# Mutating an antibody Fv against an EFR1 family ferrodoxin

Target, the EFR1 family ferrodoxin from Oribacterium: MLFYFSATGNTRHVAEKIKEPQEEMISIEEACKAESYEYTVKDGRFGILSPTYDWGLPSIVYEFLEKLKLRYETKPYSFYVGTFWMTTGAASSIADIF

Starting Fv, numbered sequentially along its heavy (H:) and light (L:) chains: VH: DVQLQESGPSLVKPSQTLSLTCSVTGDSIEYGFWSWIRKFPGNRLEYMGYVDMDGRAYYNPSLKSRISITRDTSKNQYYLDLNSVTTEDTATYYCANHSLDYWGQGTLVTVSA VL: DIVLTQSPATLSVTPGNSVSLSCRASQSISDYLHWYQQKSHESPRLLIKFADQLMSGIPSRFSGSGSGTDFTLSINSVETEDFGMYFCQQHLTSSKTFGGGTKLEIK

The predicted pose of the binder on its target:
Amino acid sequence: MLFYFSATGNTRHVAEKIKEPQEEMISIEEACKAESYEYTVKDGRFGILSPTYDWGLPSIVYEFLEKLKLRYETKPYSFYVGTFWMTTGAASSIADIF
Amino acid sequence: DVQLQESGPSLVKPSQTLSLTCSVTGDSIEYGFWSWIRKFPGNRLEYMGYVDMDGRAYYNPSLKSRISITRDTSKNQYYLDLNSVTTEDTATYYCANHSLDYWGQGTLVTVSA
Amino acid sequence: DIVLTQSPATLSVTPGNSVSLSCRASQSISDYLHWYQQKSHESPRLLIKFADQLMSGIPSRFSGSGSGTDFTLSINSVETEDFGMYFCQQHLTSSKTFGGGTKLEIK
Repeated sequence: MLFYFSATGNTRHVAEKIKEPQEEMISIEEACKAESYEYTVKDGRFGILSPTYDWGLPSIVYEFLEKLKLRYETKPYSFYVGTFWMTTGAASSIADIF
Repeated sequence: DVQLQESGPSLVKPSQTLSLTCSVTGDSIEYGFWSWIRKFPGNRLEYMGYVDMDGRAYYNPSLKSRISITRDTSKNQYYLDLNSVTTEDTATYYCANHSLDYWGQGTLVTVSA
Repeated sequence: DIVLTQSPATLSVTPGNSVSLSCRASQSISDYLHWYQQKSHESPRLLIKFADQLMSGIPSRFSGSGSGTDFTLSINSVETEDFGMYFCQQHLTSSKTFGGGTKLEIK
């Protein structure tokens, strides 16, 4: 299960490239606006994908993490993928485990 | 649920360090993100910075050389240290979560000789 | 840095009249704009998130609009408990920029 925040589409594109065929992708923006914070991970992995700025993560990503409640039978493999902007273009970064 | 409470001195002399404590109840600070904000006498709000769940702090560039935000998960507290204060640092200081939907009541700190 | 400019700085109104408060961002923040109310001797209170989403427990006379750089908080038929400070705050970056505030006061 992948959760992403994408200001310019770059982070969504990274999520689409690493997504497994049956894996659900969830927009953090849509989740926060719908006040949807409870999710069940049946199997596999839990991923957070977000741009990273000088101030750390986008504010909405921290709101999501502060309120998130995961349900699972077996603890999923958890990971984070950070991305950021350069003056000449976007760059993707490898996530630390959340 | 979550409650935040500021504590510390109400009067600090110029050039000294302003040190405040935020005590959090109703949740553990270990997995949260915790902020300091201040309101100046002219009603202007300034976001000072926050500490993340890894203990890493992020600071307003205007304060970067003077500010430190730390935490003690065993006491469920996090802290503000502001060095080399002047009368311009007179403000009401608030602690809050990162989303700014839980705030402490605020504490007025006056900097004067 | 994202700068938020609020206008007017002070707004005097007779209870029962309607008002609009402006917030302008220095760059597009989509709809990532929150509105706070702060009464004397109180902590700020979140009124509206994401430009137009009214928080639970906030009276329906409050509403928000806008996207991109121009945002408006509207209060239909101002009541005496509505006087105080109003701040916009950008929710895109964790720098948490606040506007300078609008003081709503009794005329």

All structures and binding outcomes here are predictions, with no experiment behind them.

## The heavy-chain loops near target W55 and Y62

Mutant H:Y59P, assessed against the target, shows a large loss in predicted affinity. H:Y59 in CDR-H2 only grazes target W55, yet with proline there the complex cannot be modelled reliably. So slight a contact does not explain the loss, which may reflect a structural role for the tyrosine within the antibody. The starting design remains the incumbent, the best design so far.

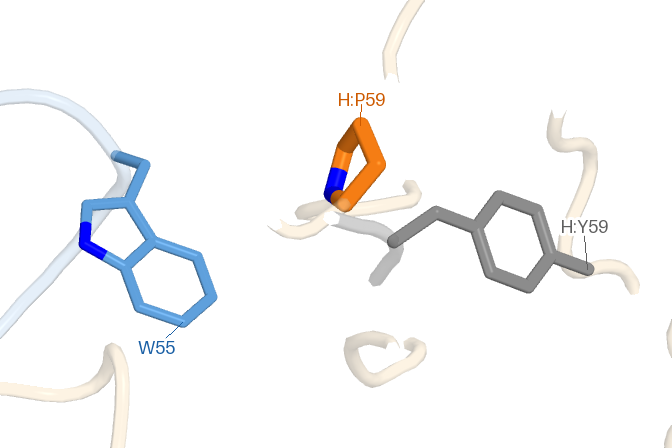
H:Y59P beside target W55, with the old side chain in gray, the new one in orange and the target in blue. Throughout, dashed lines are the polar contacts of just the one model drawn; the description keeps to bonds found in a majority of the models.

The binder bearing H:H98I falls far short of the incumbent in predicted binding. H:H98 in CDR-H3 rests against target S59 and Y62, and its backbone hydrogen-bonds to target E66. The mutant has no dependable bound structure and is dropped. A branched aliphatic side chain may fit poorly where a flat, polar ring sat.

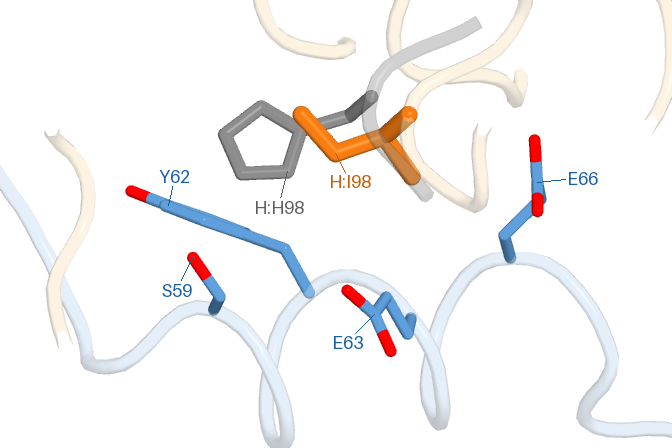
H:H98I with target S59, Y62, E63 and E66.

## CDR-L3 and CDR-H2 around target W55 and S59

L:I29V/L:S95R likely leaves complex formation about unchanged. Neither residue at L:29 in CDR-L1 keeps a contact with the target, while L:R95 in CDR-L3 lies against target W55 as the serine did. L:S94 gains contact with target Y62, but H:Y50 loses its packing on target W55 and L:H91 its hydrogen bond to target S59. Neither mutation is kept.

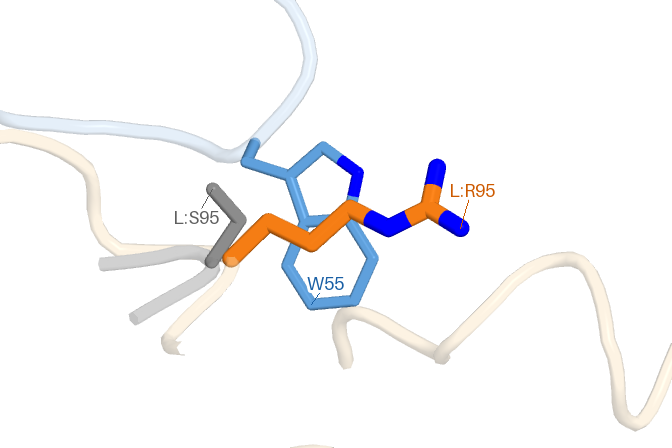
L:S95R beside target W55.

Benchmarked against the incumbent, L:T93N/L:S94A ranks lower for predicted binding. Alanine removes the hydroxyl through which L:S94 bonds to the backbone of target L57. It packs against target W55 and Y62 instead, and both new residues make backbone hydrogen bonds to target S59, which L:T93 only brushed. These gains may not repay the disturbance nearby: H:Y50 stops packing on target W55, and target S59 loses its H:H98 packing and its L:H91 hydrogen bond.

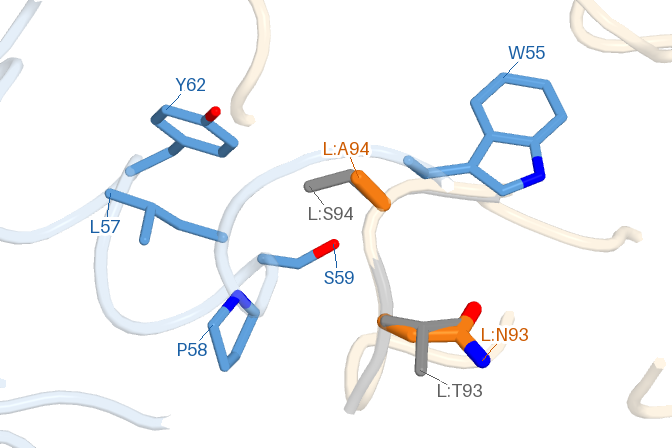
L:T93N/L:S94A with target W55, L57, P58, S59 and Y62.

Set against the incumbent, H:Y50R is far inferior in modelled binding. H:Y50 in CDR-H2 lies against target W55 and Y62, hydrogen-bonding to the backbone of the first and also to the second. With arginine, no trustworthy complex emerges. A flexible, charged side chain is probably a poor substitute for a ring beside these aromatic residues.

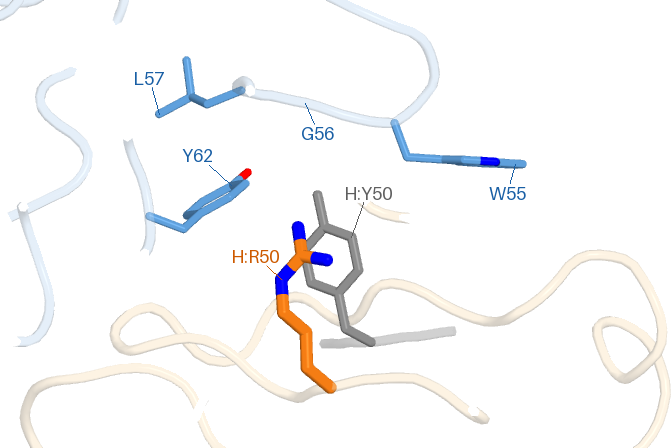
H:Y50R with target W55, G56, L57 and Y62.

I'd call H:Y59R a heavy loser for predicted binding. The original tyrosine scarcely reaches target W55, but arginine, like proline, leaves the binding mode unresolved. Proline's backbone restriction therefore cannot be the whole story at this position. I infer that the tyrosine itself helps support the structure around CDR-H2.

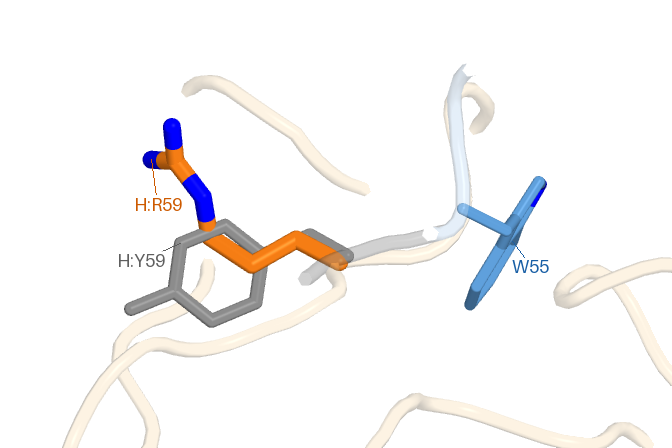
H:Y59R laid onto the incumbent's pose, near target W55.

Mutant L:L92G shows a loss in computed affinity. L:L92 in CDR-L3 makes a main-chain hydrogen bond with the backbone of target S59, whereas glycine merely skims target F5, P58 and I60. L:T93 picks up a bond to target S59 and L:S94 engages target W55, but L:H91 lets go of the former and H:Y50 no longer packs on the latter. Glycine's flexibility may let the loop slip, so even a backbone contact can depend on the side chain.

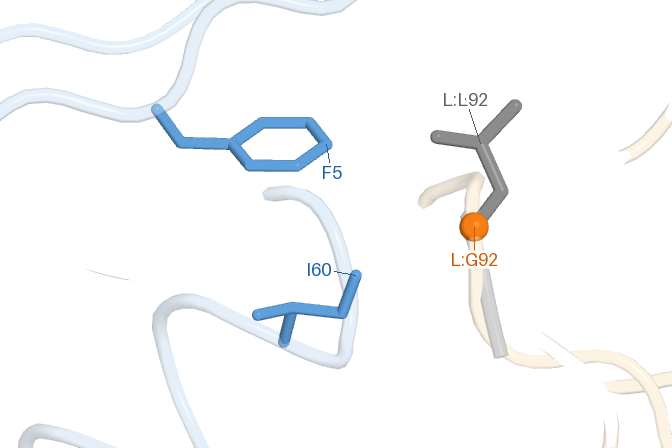
L:L92G with target F5 and I60.

The binder bearing H:H98I/L:S95N is predicted to underperform the incumbent by a wide margin. The original residues meet target S59, Y62 and E66 (H:H98) and target W55 (L:S95), and the mutant cannot be placed with confidence. H:H98I alone already gives a loss of this kind, so the result says little about the asparagine.

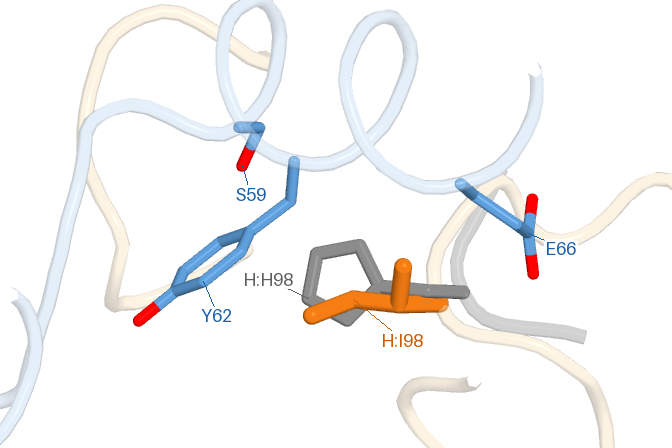
H:H98I with target S59, Y62 and E66.

H:Y58R/L:S94A likely disfavors complex formation. H:Y58 in CDR-H2 covers target W55 and G56, while arginine makes only glancing contact with target W55 and S93. L:A94 exchanges the serine's bond to target L57 for packing on target W55. Although L:T93 gains a backbone bond to target S59, H:Y50 and H:H98 lose some packing, and L:K49 loses its salt bridge to target E63. Both mutants containing L:S94A fare worse, but neither isolates it.

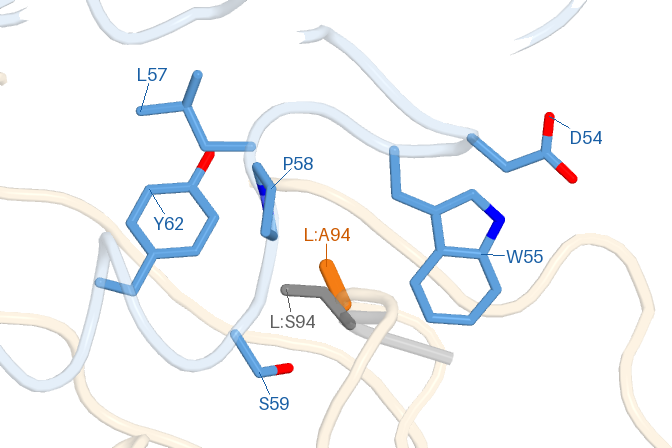
L:S94A with target D54, W55, L57, P58, S59 and Y62.

Benchmarked against the incumbent, H:Y50F/L:L92V ranks higher for predicted binding. H:F50 gives up the tyrosine's hydrogen bonds but stays against target W55 and Y62. L:V92 preserves the backbone bond to target S59, and L:S94 gains contact with target Y62. Read alongside H:Y50R and L:L92G, this suggests that the ring matters more than the hydroxyl at H:50, and that a branched side chain steadies L:92. The credit cannot be divided, and the double mutant becomes the incumbent.

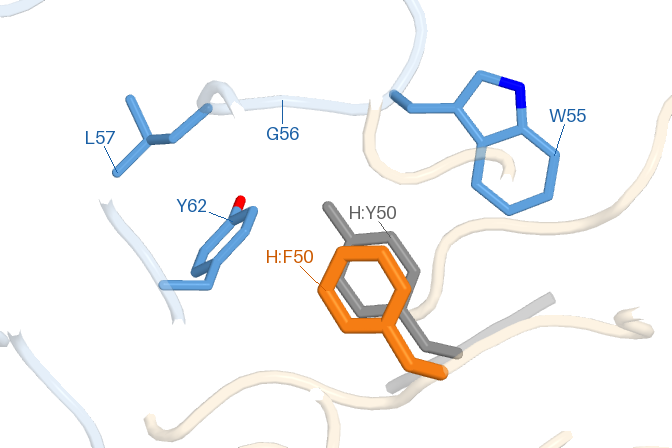
H:Y50F with target W55, G56, L57 and Y62.

## CDR-L2 and CDR-H3 at the target's glutamates

Set against the new incumbent, L:F50Y is superior in modelled binding. L:F50 in CDR-L2 touches target C32, K33 and I60. Tyrosine retains the last two and adds a hydrogen bond to target E63. The gain plausibly comes from offering that carboxylate a hydroxyl while keeping most of the ring's packing. The mutation is carried forward into the incumbent.

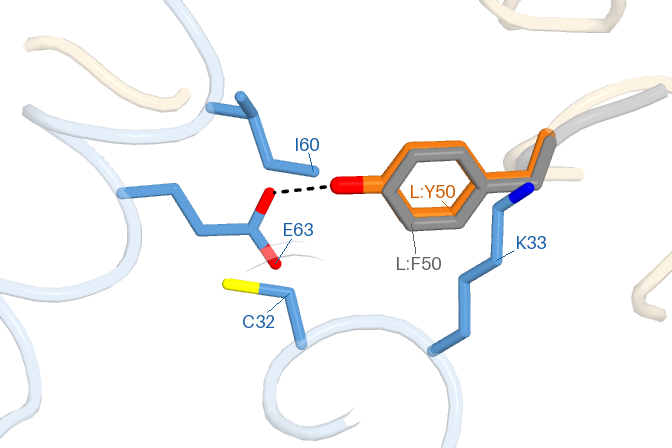
L:F50Y with target C32, K33, I60 and E63.

I'd call H:S99R/L:K49F a major setback for predicted binding. H:S99 in CDR-H3 hydrogen-bonds to target E66 through both backbone and side chain, and framework residue L:K49 packs and forms a salt bridge with target E35. No reliable arrangement is found for the mutant. Phenylalanine cannot make that salt bridge, and arginine may be too long for the serine's site despite its complementary charge. Either could be responsible.

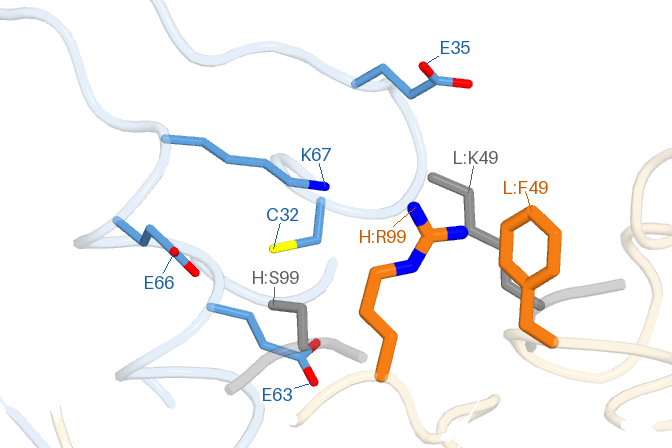
H:S99R/L:K49F with target C32, E35, E63, E66 and K67.

## Around target W55 and the target's C-terminal end

Mutant L:S94N shows essentially no change in predicted affinity. Asparagine keeps the contact with target Y62 but drops the bond to the backbone of target L57. H:D52 and H:D54 gain hydrogen bonds to target S93, while H:Y47 and H:F50 come off target W55 and H:Y58 off target G56. The changes appear to cancel, and the incumbent stays.

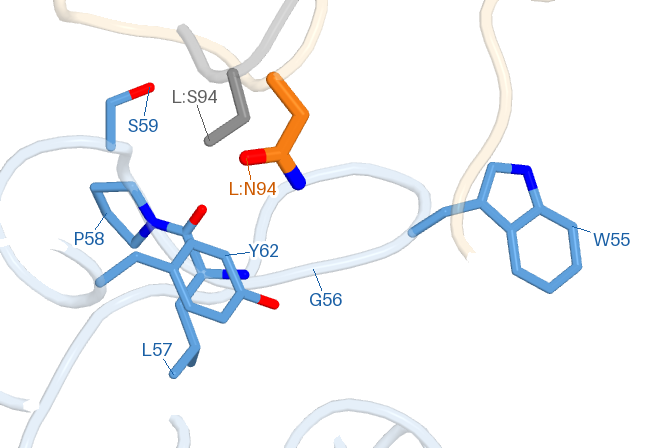
L:S94N with target W55, G56, L57, P58, S59 and Y62.

The binder bearing L:S95R is expected to perform like the incumbent. The serine sits against target W55, which arginine hardly reaches in this background. H:Y47 and H:F50 also lose that tryptophan, while L:T93 moves against it. As in the earlier pairing with L:I29V, arginine is tolerated without benefit and is not kept.

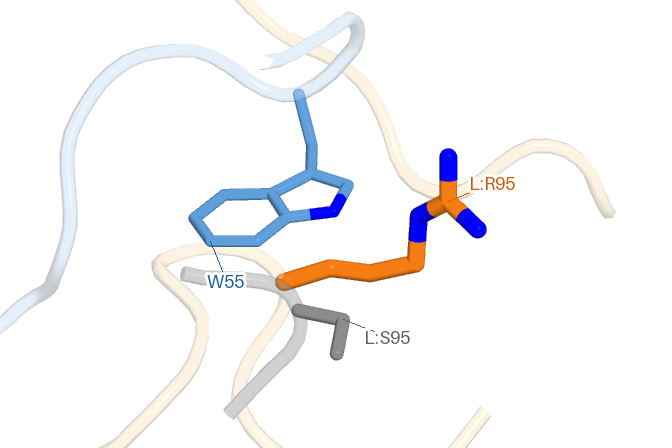
L:S95R beside target W55.

H:Y31S likely has little effect on complex formation. H:Y31 in CDR-H1 leans on target D96 and I97 in the incumbent, whereas serine only brushes target L65 and E66. Removing a whole ring at no evident cost suggests that this contact contributes little. The incumbent retains its tyrosine.

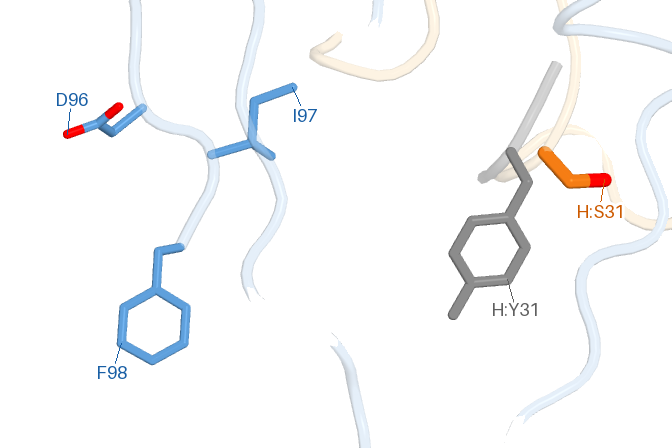
H:Y31S with target D96, I97 and F98.

## Contacts with target E66, W55 and E29

Benchmarked against the incumbent, H:S99Y ranks far lower for predicted binding. The serine's hydrogen bonds to target E66 give way to a complex too uncertain to interpret. This time the change at H:99 stands alone, so it suffices for a large loss. Arginine and tyrosine are both bulky, which points to a site with room only for a small residue.

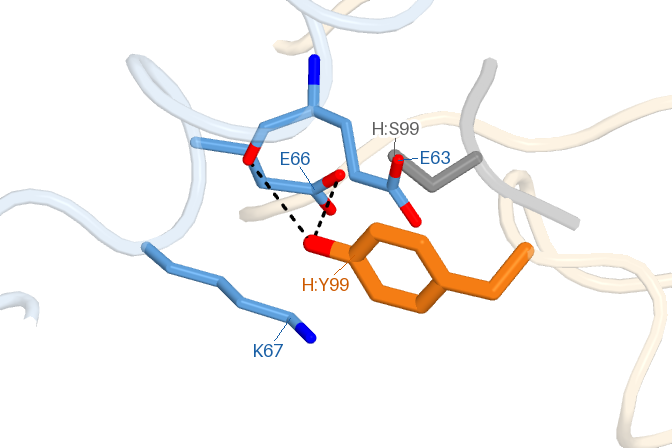
H:S99Y with target E63, E66 and K67.

Set against the incumbent, L:S95V is practically indistinguishable in modelled binding. Valine loses the serine's contact with target W55 and makes no lasting replacement. H:Y47 and H:F50 release the tryptophan too, but L:T93 and L:S94 close in on it, and L:S94 shifts its hydrogen bond from the target backbone at L57 to W55. Neighbors seem able to compensate, and the mutation is not kept.

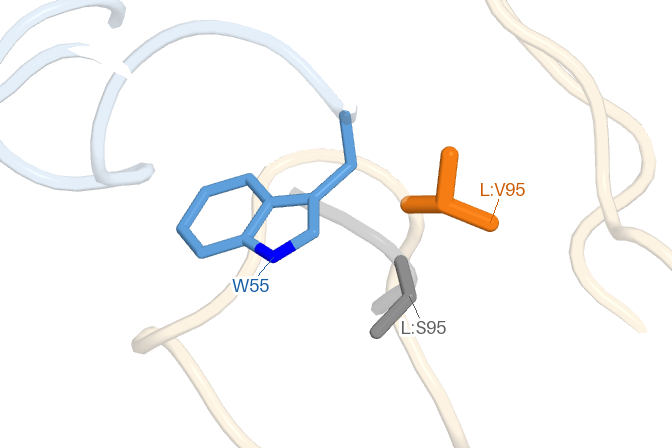
L:S95V beside target W55.

I'd call H:Y58D/L:Y32H a loser for predicted binding, by a large margin. H:Y58 lies over target W55 and G56, while L:Y32 in CDR-L1 nestles against target F5, E29 and I60 and hydrogen-bonds to that glutamate. The mutant yields no credible binding geometry. Aspartate puts a charge in place of a ring, and histidine offers less reach and surface than tyrosine, so either or both may be at fault.

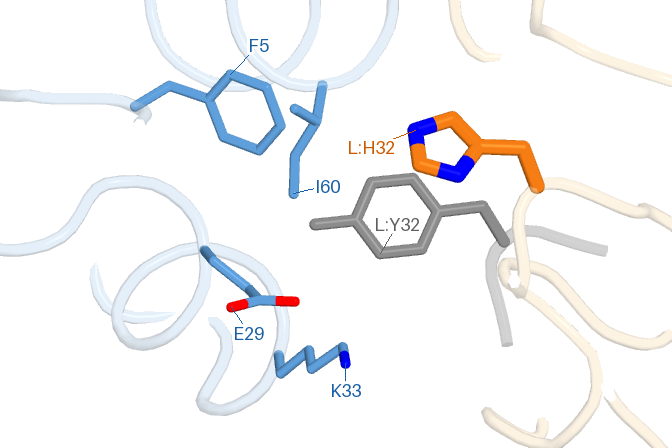
L:Y32H laid onto the incumbent's pose, with target F5, E29, K33 and I60.

## The whole interface

The best design overall carries H:Y50F/L:F50Y/L:L92V. It ranks far above the start in predicted binding, and its interface is modelled with moderate confidence.

Final Fv: VH: DVQLQESGPSLVKPSQTLSLTCSVTGDSIEYGFWSWIRKFPGNRLEYMGFVDMDGRAYYNPSLKSRISITRDTSKNQYYLDLNSVTTEDTATYYCANHSLDYWGQGTLVTVSA VL: DIVLTQSPATLSVTPGNSVSLSCRASQSISDYLHWYQQKSHESPRLLIKYADQLMSGIPSRFSGSGSGTDFTLSINSVETEDFGMYFCQQHVTSSKTFGGGTKLEIK

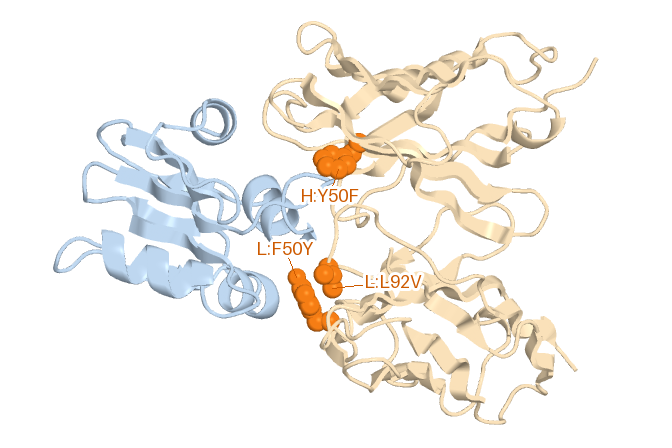
The final complex, with the target in pale blue, the binder in pale orange and the side chains that differ from the start as orange spheres.

The predictions favor aromatic cover for target W55 and Y62, supplied by H:F33, H:Y47, H:F50 and H:Y58. On the light chain they favor tyrosines that combine packing on target I60 with a hydrogen bond to a glutamate: L:Y50 to target E63 and, on less direct evidence, L:Y32 to target E29. A hydroxyl's value depends on its partner, since it helps at L:50 and seems dispensable at H:50.

Around target S59 and E66, the models favor closely fitted polar contacts: histidine at H:98, a small hydrogen-bonding serine at H:99, and a branched residue such as valine at L:92 that preserves the backbone bond. H:N97, L:H91 and L:K96 add hydrogen bonds, and L:D31, L:K49 and H:D101 pair with target K33, E35 and K67, though none of these is tested alone. H:31 and L:95 look permissive, and L:94 accepts asparagine.

The predictions argue against bulk at H:99, isoleucine at H:98, glycine at L:92 and arginine at H:50. Charge at H:58 and alanine at L:94 are also suspect, although they appear only in double mutants. Finally, the predictions favor keeping tyrosine at H:59, however little it touches the target.